# Nanobody variants against an anti-sigma factor antagonist

The target, an anti-sigma factor antagonist from Streptomycetaceae: MVSAQDGWPGSGSSGGGRFTVTARPGPEPGIVVVELAGELDHDTAEPLRTALDDAVASGARRILVDCAELLFCDSTGLNVLLRARLAAQDTEARVELVALRPQVARMLVITGAGAVFPRYASLGEALAGPRQE

The starting nanobody: QVQLQESGGGLVQPGGSLRLSCAASGFTLSKFAMSWVRQAPGEGREWVSDILGNGGRTFYADSVKGRFTIARDNVKNTLYLLMDSLKSDDTAVYYCARAIGYLGGSSRDFEHWGQGTQVTVSS

Modelled complex:
Amino acid sequence: MVSAQDGWPGSGSSGGGRFTVTARPGPEPGIVVVELAGELDHDTAEPLRTALDDAVASGARRILVDCAELLFCDSTGLNVLLRARLAAQDTEARVELVALRPQVARMLVITGAGAVFPRYASLGEALAGPRQE
Amino acid sequence: QVQLQESGGGLVQPGGSLRLSCAASGFTLSKFAMSWVRQAPGEGREWVSDILGNGGRTFYADSVKGRFTIARDNVKNTLYLLMDSLKSDDTAVYYCARAIGYLGGSSRDFEHWGQGTQVTVSS
């Protein structure tokens, strides 16, 4: 760990109105927590795309997408998550979904996309669960 | 195996310029966040600059803004630090390093380091 004067410009909250994204460091090097709140669709997806792109580009190994307050996700939102997963494959990173609400979880099952993401019931389980150390 | 090798250090006069190189092997440089970190004699390591993977956004410590430029050559898989208007305070061993995890906040973490190259600015 090396001290720095400037913070990473991508940290903190972005978005507004119907959807917000908050990126923050996890408890260990390599973990980034990306908290979602509200409705994720083609009108609101850009803040998430940016946050995930920045997390991958910064060398994250586990990107924990906390969905506890994610109320809705359409195919555009899903495609943003899938794109981030593909980008992460090139950099030794994983995108993992946390605390999906039943409606959003059902959409993932119906589309077949749920099988490609590690999923956890809570952030606590994700942080305590199996990981490469 | 990931390897990083710095070169291009040397002795320069104040106001001079220098270009450091960091040859990377074992990984595609442009897909990872890379940084320059320096260590002056008897001091801790000081973060100098970042370049993020993919789109290549760059960040600089206040002490070097406007004087140093981080860059990379994806064809040669090589990272650079272009140093202008050098001062005695810039004397240090300069390391390139591959960052791991979140670069936000007041610290950086690194998983791979080069061996360093000495920059000496005579005053």
């Amino acid at each position: 760990m090396v001290s720095a004067q400037d913070g990473w410009p991508g940290s903190g909250s972005s978005g507004g109105g119907r959807f917000t994204v908050t990126a923050r460091p996890g408890p260990e090097p390599g973990i980034v927590v990306v908290e979602l709140a509200g409705e994720l669709d083609h009108d609101t997806a850009e803040p998430l795309r940016t946050a995930l792109d920045d997390a991958v580009a910064s060398g994250a190994r586990r990107i924990l997408v906390d969905c506890a307050e994610l109320l809705f996700c359409d195919s555009t939102g899903l495609n943003v998550l899938l794109r981030a997963r593909l980008a992460a494959q090139d950099t030794e990173a994983r995108v993992e979904l946390v605390a999906l609400r039943p409606q959003v979880a059902r959409m993932l099952v119906i589309t077949g996309a749920g099988a490609v993401f590690p999923r956890y019931a809570s952030l606590g389980e994700a942080l305590a669960g199996p990981r490469q150390e | 195996q990931v390897q990083l090798q710095e070169s291009g250090g040397g002795l320069v006069q104040p106001g001079g310029s220098l270009r450091l190189s960091c040859a990377a092997s074992g990984f595609t440089l442009s897909k990872f966040a890379m940084s320059w970190v320096r260590q002056a004699p008897g001091e801790g390591r000081e973060w100098v600059s970042d370049i993020l993977g993919n789109g290549g956004r760059t960040f600089y410590a206040d002490s070097v803004k406007g004087r140093f430029t981080i860059a990379r050559d994806n064809v040669k898989n090589t990272l650079y630090l272009l140093m202008d208007s050098l001062k005695s305070d810039d004397t240090a061993v300069y390391y390139c390093a591959r960052a791991i995890g979140y670069l936000g906040g007041s610290s950086r973490d690194f998983e791979h380091w080069g061996q360093g190259t000495q920059v000496t600015v005579s005053s």

Numbering runs sequentially along each chain, without an antibody scheme. All structures and binding outcomes here are predictions, with no measured affinities behind them.

The starting binder met the target's helical A57 and S58 through CDR1 and CDR2, and CDR1 also reached D90 and T91. CDR3 spread across the target's N-terminal segment, the strand carrying R24 and P25, and the loops around P29 and R61. Each variant was made from the best design so far, called the parent sequence, and compared with it.

## 1. Y102V and E111L

With Y102V and E111L in CDR3, the binder was predicted to bind far worse. Y102 had rested against the target's S11, R24, P25 and V32, while E111 formed a salt bridge with target R61. The variant had no reliable pose, so the lost ring, the lost charge or both could have been responsible.

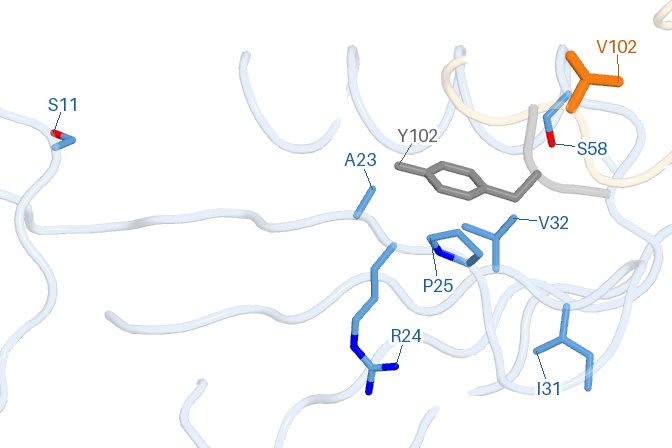
Y102V near target R24, P25 and V32, with the old side chain in gray, the new one in orange and target residues in blue. These views use one predicted model apiece and draw its polar contacts as dashes; the discussion ignores those that don't recur across predictions.

## 2. I100N

I100N alone made predicted binding far worse. This CDR3 isoleucine had packed against target G30 and R61, and the variant could not be placed with confidence. Asparagine is similar in size but polar, which suggests that nonpolar packing mattered here.

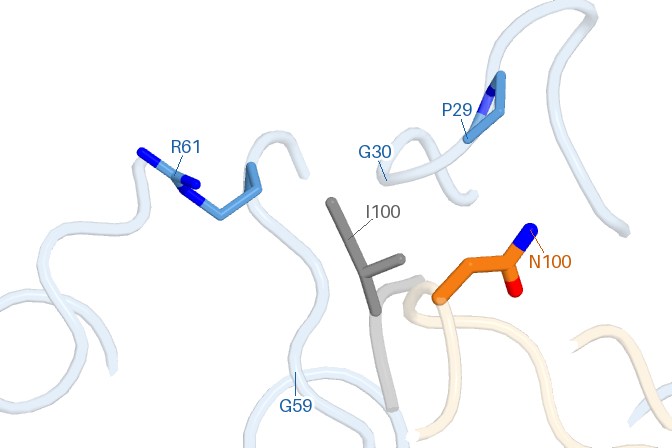
I100N beside target P29, G30, G59 and R61.

## 3. Y102M and R108G

The CDR3 pair Y102M and R108G was predicted to bind much worse. Methionine replaced the ring lying against the target strand. Glycine removed the side chain of R108, a residue that had touched target A4 and shared a backbone hydrogen bond with V2. Glycine may also have loosened the loop, but no dependable pose showed this.

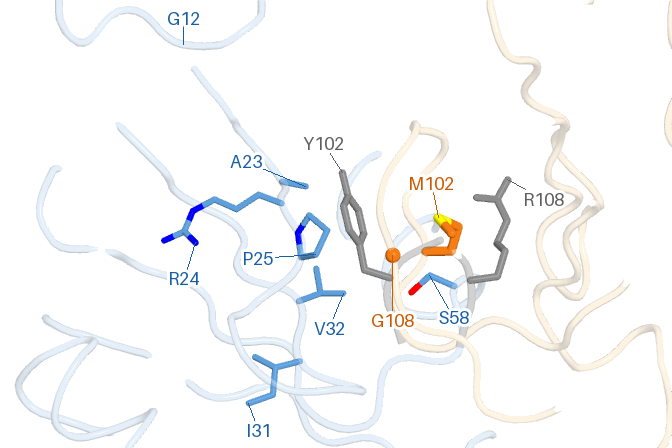
Y102M and R108G, with target R24, P25, V32 and S58.

## 4. G53N and L103F

Combining G53N in CDR2 with L103F in CDR3 gave worse predicted binding. G53 had made a backbone hydrogen bond with target A57, and L103 had leaned on target W8 and S58. Both mutations added bulk, so crowding was possible, although the variant's placement was too uncertain to tell.

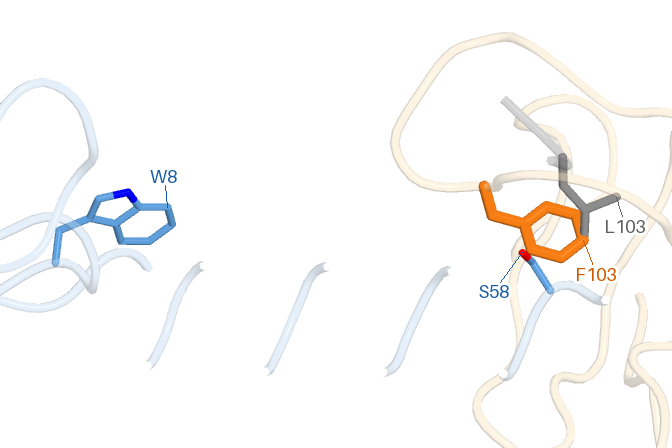
L103F beside target W8 and S58.

## 5. Y102I and D109R

The variant carrying Y102I and D109R was predicted to bind better and became the parent sequence. I102 exchanged the tyrosine's contacts for packing and a backbone hydrogen bond with target S58. R109, also in CDR3, stayed against target P29 but left M1.

Elsewhere, binder V37 and F59 lost their packing with target V2 and W8, respectively, and binder R57 lost its salt bridge to target D54. The new hold on S58 may have outweighed these losses, or a positive charge may have suited the loop bearing target E28. Neither mutation was tested alone.

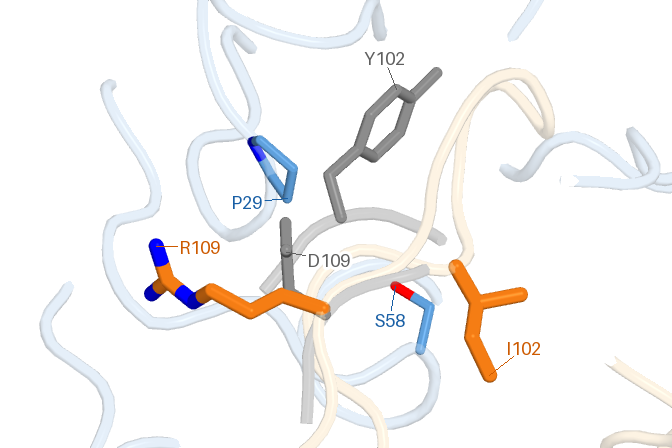
Y102I and D109R with target P29 and S58, the old binder laid onto the new pose.

## 6. N54Y and R57Y

Predicted binding was far worse after N54Y and R57Y. In the parent sequence, these CDR2 residues had only grazed target A57 and P9, respectively. Such light contacts did not explain so large a drop, and the variant yielded no trustworthy pose.

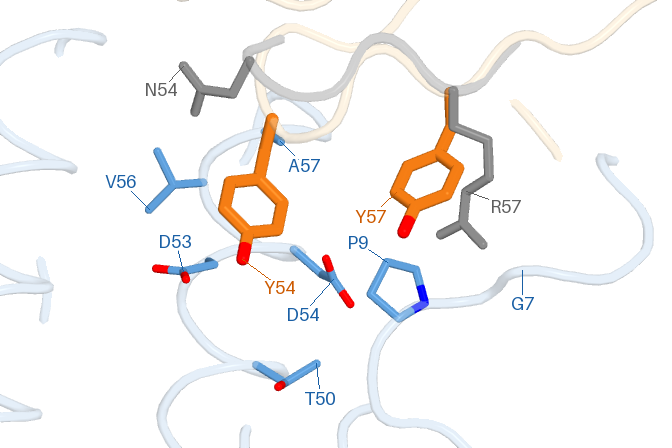
N54Y and R57Y laid onto the parent's pose, near target P9, D54 and A57.

## 7. S106M and S107P

S106M with S107P was predicted to bind better, and both mutations were carried forward. Neither new CDR3 residue touched the target consistently, and of the serines only S107 had brushed it, at M1 and P29.

The pose shifted, however, and binder R108 gained hydrogen bonds to the backbone of target G26 and E28, plus packing against P29. Proline restricts backbone rotation, so the pair may have worked indirectly by shaping the loop.

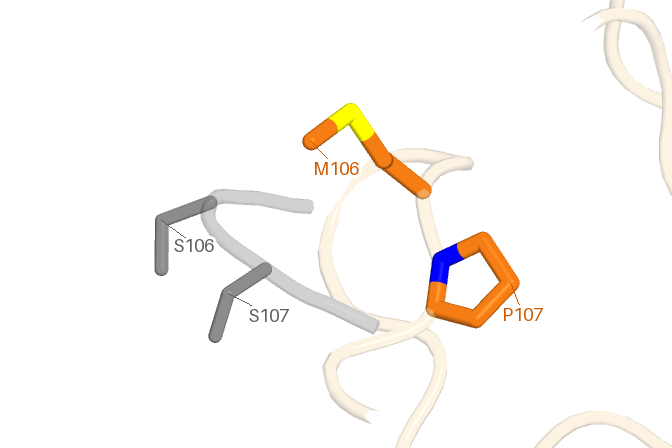
S106M and S107P, with the old binder laid onto the new pose and no target residue close enough to draw.

## 8. L52E and A99R

Introducing L52E and A99R left the binder predicted to bind far worse. L52 in CDR2 had packed against target A57, and A99 in CDR3 had just reached target G59. No convincing pose emerged. Burying a charge without a partner is costly, which could have applied at either position.

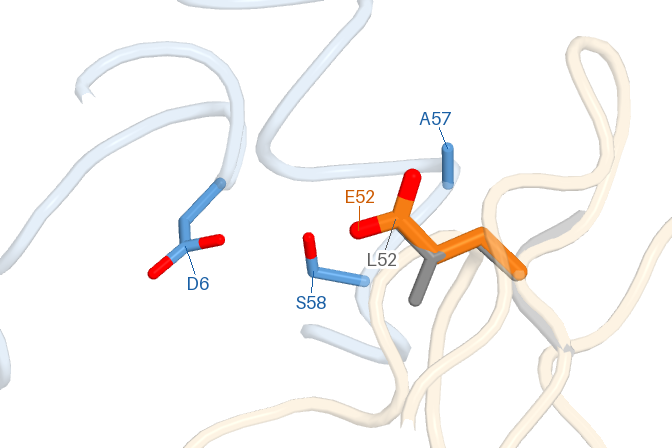
L52E laid onto the parent's pose, near target D6, A57 and S58.

## 9. G104N and R108Y

G104N and R108Y together gave much worse predicted binding. N104 skimmed target D6 and W8, where glycine had made no lasting contact. Y108 still lay against target P29, but the hydrogen bonds to G26 and E28 were gone. Their loss plausibly contributed, since tyrosine cannot match the several donors that arginine offers to backbone carbonyls.

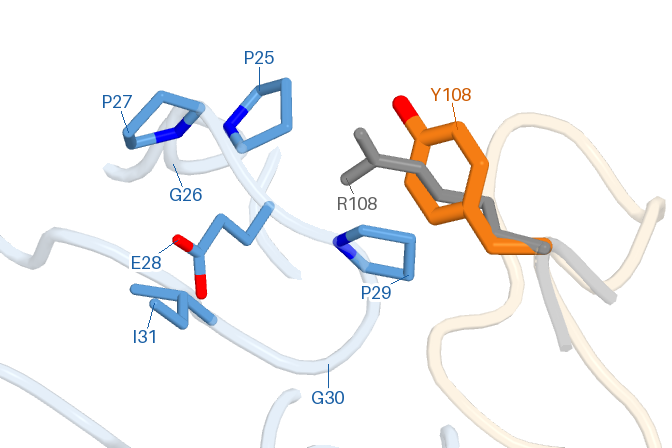
R108Y beside the target stretch from P25 to I31.

## 10. I100H and R108W

A variant with I100H and R108W was predicted to bind far worse. Histidine put a polar ring where isoleucine had met target R61, and tryptophan removed the guanidinium group that had bonded to target G26 and E28. Either could have hurt, but the new contacts could not be modelled reliably.

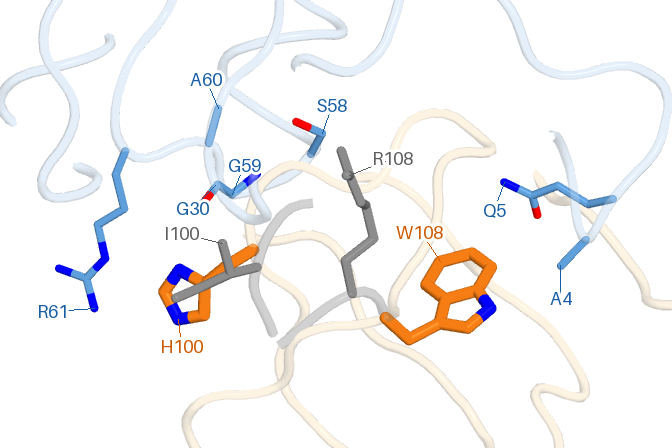
I100H and R108W, with target A4, Q5, G30 and R61.

## 11. I102S and E111Q

After I102S and E111Q, the binder was predicted to bind much worse. Serine offered little of the nonpolar surface that I102 had set against target S58, and neutral glutamine could not preserve the salt bridge to target R61. The pose was uncertain, and the two effects could not be separated.

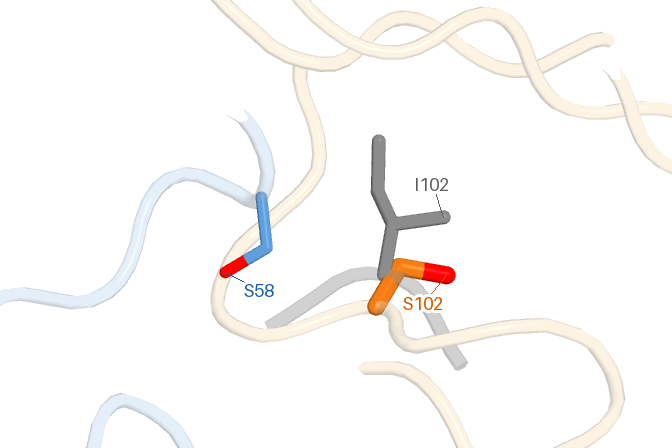
I102S next to target S58.

## 12. E111D

The single mutation E111D made predicted binding far worse. Aspartate kept the salt bridge with target R61 and remained near the like charge of target E92. Yet the pose moved: binder I102 lost its packing on target S58, and binder R108 lost its bonds to G26 and E28, although binder F59 gained contact with G7. Holding the bridge with a shorter side chain may have pulled CDR3 out of position.

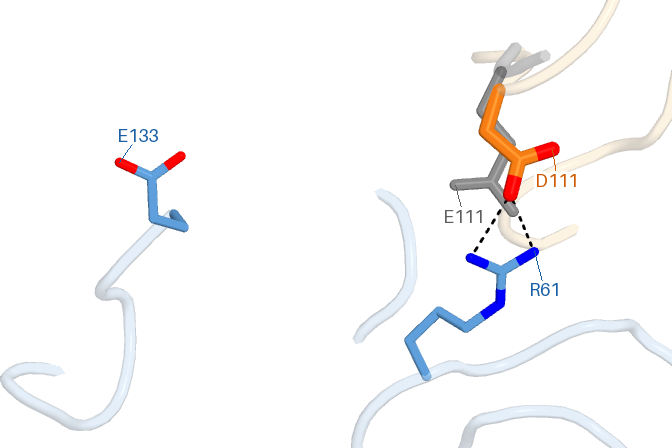
E111D with target R61 and E133.

## 13. L103W

With L103W alone, the binder was predicted to bind better, and this variant became the parent sequence. Leucine had touched target W8 and P25. Tryptophan kept both and extended to S11, A23 and R24, while binder R57 settled against target P9. The broad indole ring probably spanned the space between the target's N-terminal loop and its strand more fully.

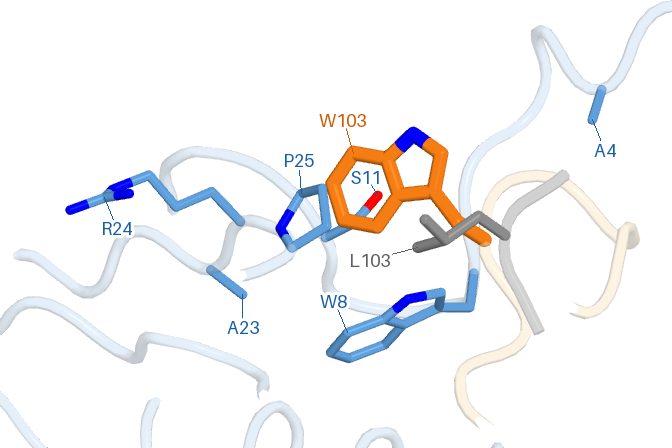
L103W among target W8, S11, A23, R24 and P25.

## 14. R57Y and R98Y

The combination of R57Y and R98Y was predicted to bind far worse. R57 had rested on target P9, and R98 in CDR3 had formed a salt bridge with target E92 despite lying near the positive R61. Losing that bridge may have cost more than any relief from repulsion, though no secure pose was available to check.

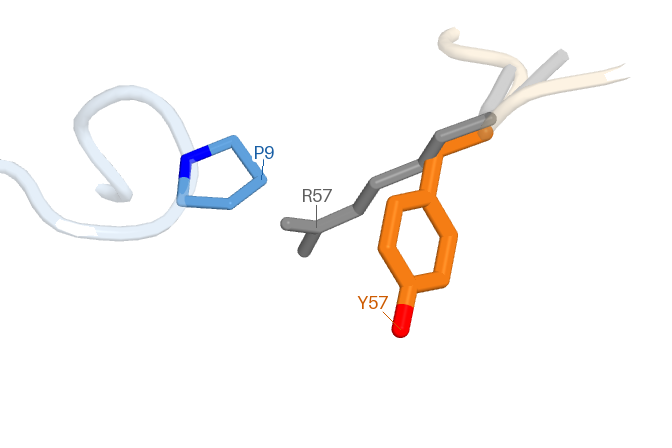
R57Y laid onto the parent's pose, beside target P9.

## 15. A33W and R57L

Much worse predicted binding followed A33W and R57L. The small A33 in CDR1 had sat directly against target S58, with binder R57 against P9. The variant could not be positioned reliably. Tryptophan may have been too large for the space beside the helix, but R57L could also have contributed.

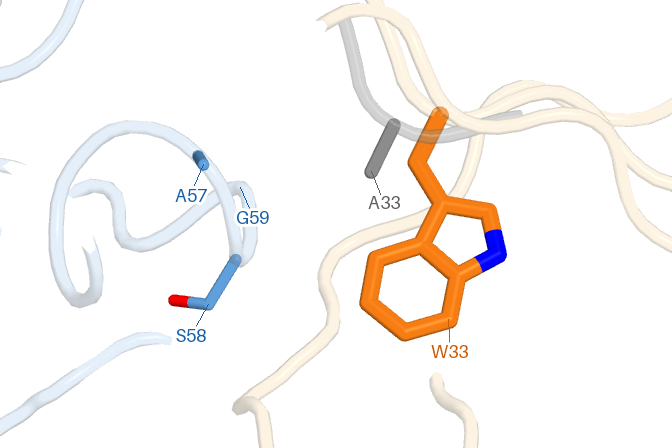
A33W near target A57, S58 and G59.

## 16. R57F and R108N

Pairing R57F with R108N produced a variant predicted to bind far worse. F57 retained contact with target P9 and N108 with P29, but the hydrogen bonds to G26 and E28 disappeared, perhaps because asparagine was too short. As the pose shifted, binder A33 also lost its packing on target S58, and binder R109 on P29.

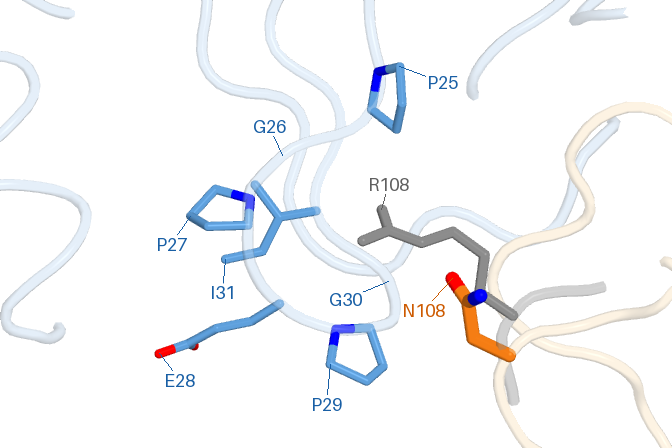
R108N alongside target G26, E28 and P29.

## 17. I100Y and G104T

With I100Y and G104T, predicted binding was far worse. Y100 added target P29 and G59 to the existing R61 contact. T104 hydrogen-bonded to the backbone of target W8, where glycine had only brushed Q5 through W8.

However, the binder shifted, and target S58 lost its packing with binder A33 and I102 and its backbone hydrogen bond with G101. The larger side chains seemingly gained local contacts at the expense of more useful ones.

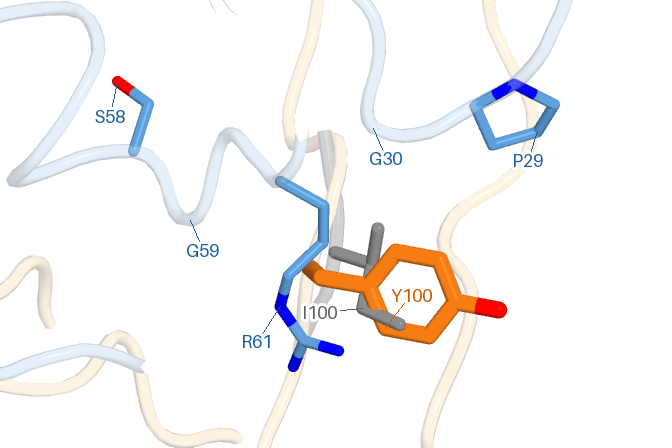
I100Y among target P29, S58, G59 and R61.

## What this target wants from a binder

Variant 13 was the best overall. It carried Y102I, L103W, S106M, S107P and D109R, had a confidently modelled interface, and was predicted to bind far better than the starting nanobody.

Its sequence: QVQLQESGGGLVQPGGSLRLSCAASGFTLSKFAMSWVRQAPGEGREWVSDILGNGGRTFYADSVKGRFTIARDNVKNTLYLLMDSLKSDDTAVYYCARAIGIWGGMPRRFEHWGQGTQVTVSS

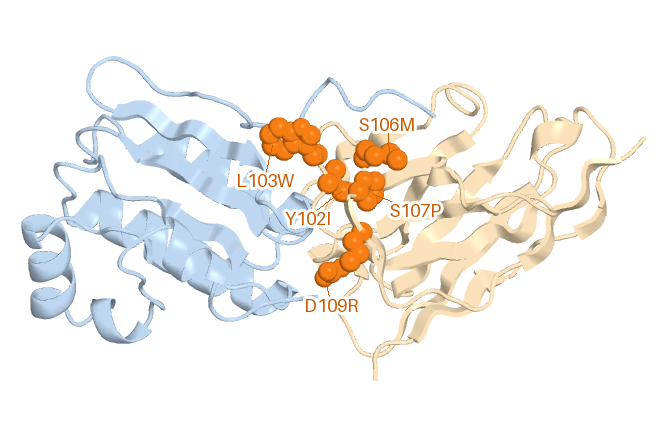
The whole final complex, with the target in pale blue, the binder in pale orange and side chains that differ from the start as orange spheres.

The predictions favored a close fit around target A57 to G59, with packing from binder A33, L52 and I102 and backbone hydrogen bonds from G53, G101 and I102. Single mutations gave the clearest preferences: nonpolar isoleucine at 100 against target R61, a broad tryptophan at 103 between target W8 and the strand, and the reach of glutamate at 111.

Paired mutations also suggested keeping arginine at 108 for the backbone of target G26 and E28, with M106 and P107 possibly helping to position it. Binder K31 and R98 supplied salt bridges to target D90 and E92, and R109 packed against P29.

The predictions argued against asparagine at 100, a shorter acid at 111 and, less directly, replacing R108 or adding bulk or charge beside target A57 to G59. Extra contacts were not favored when they came with a looser hold on S58.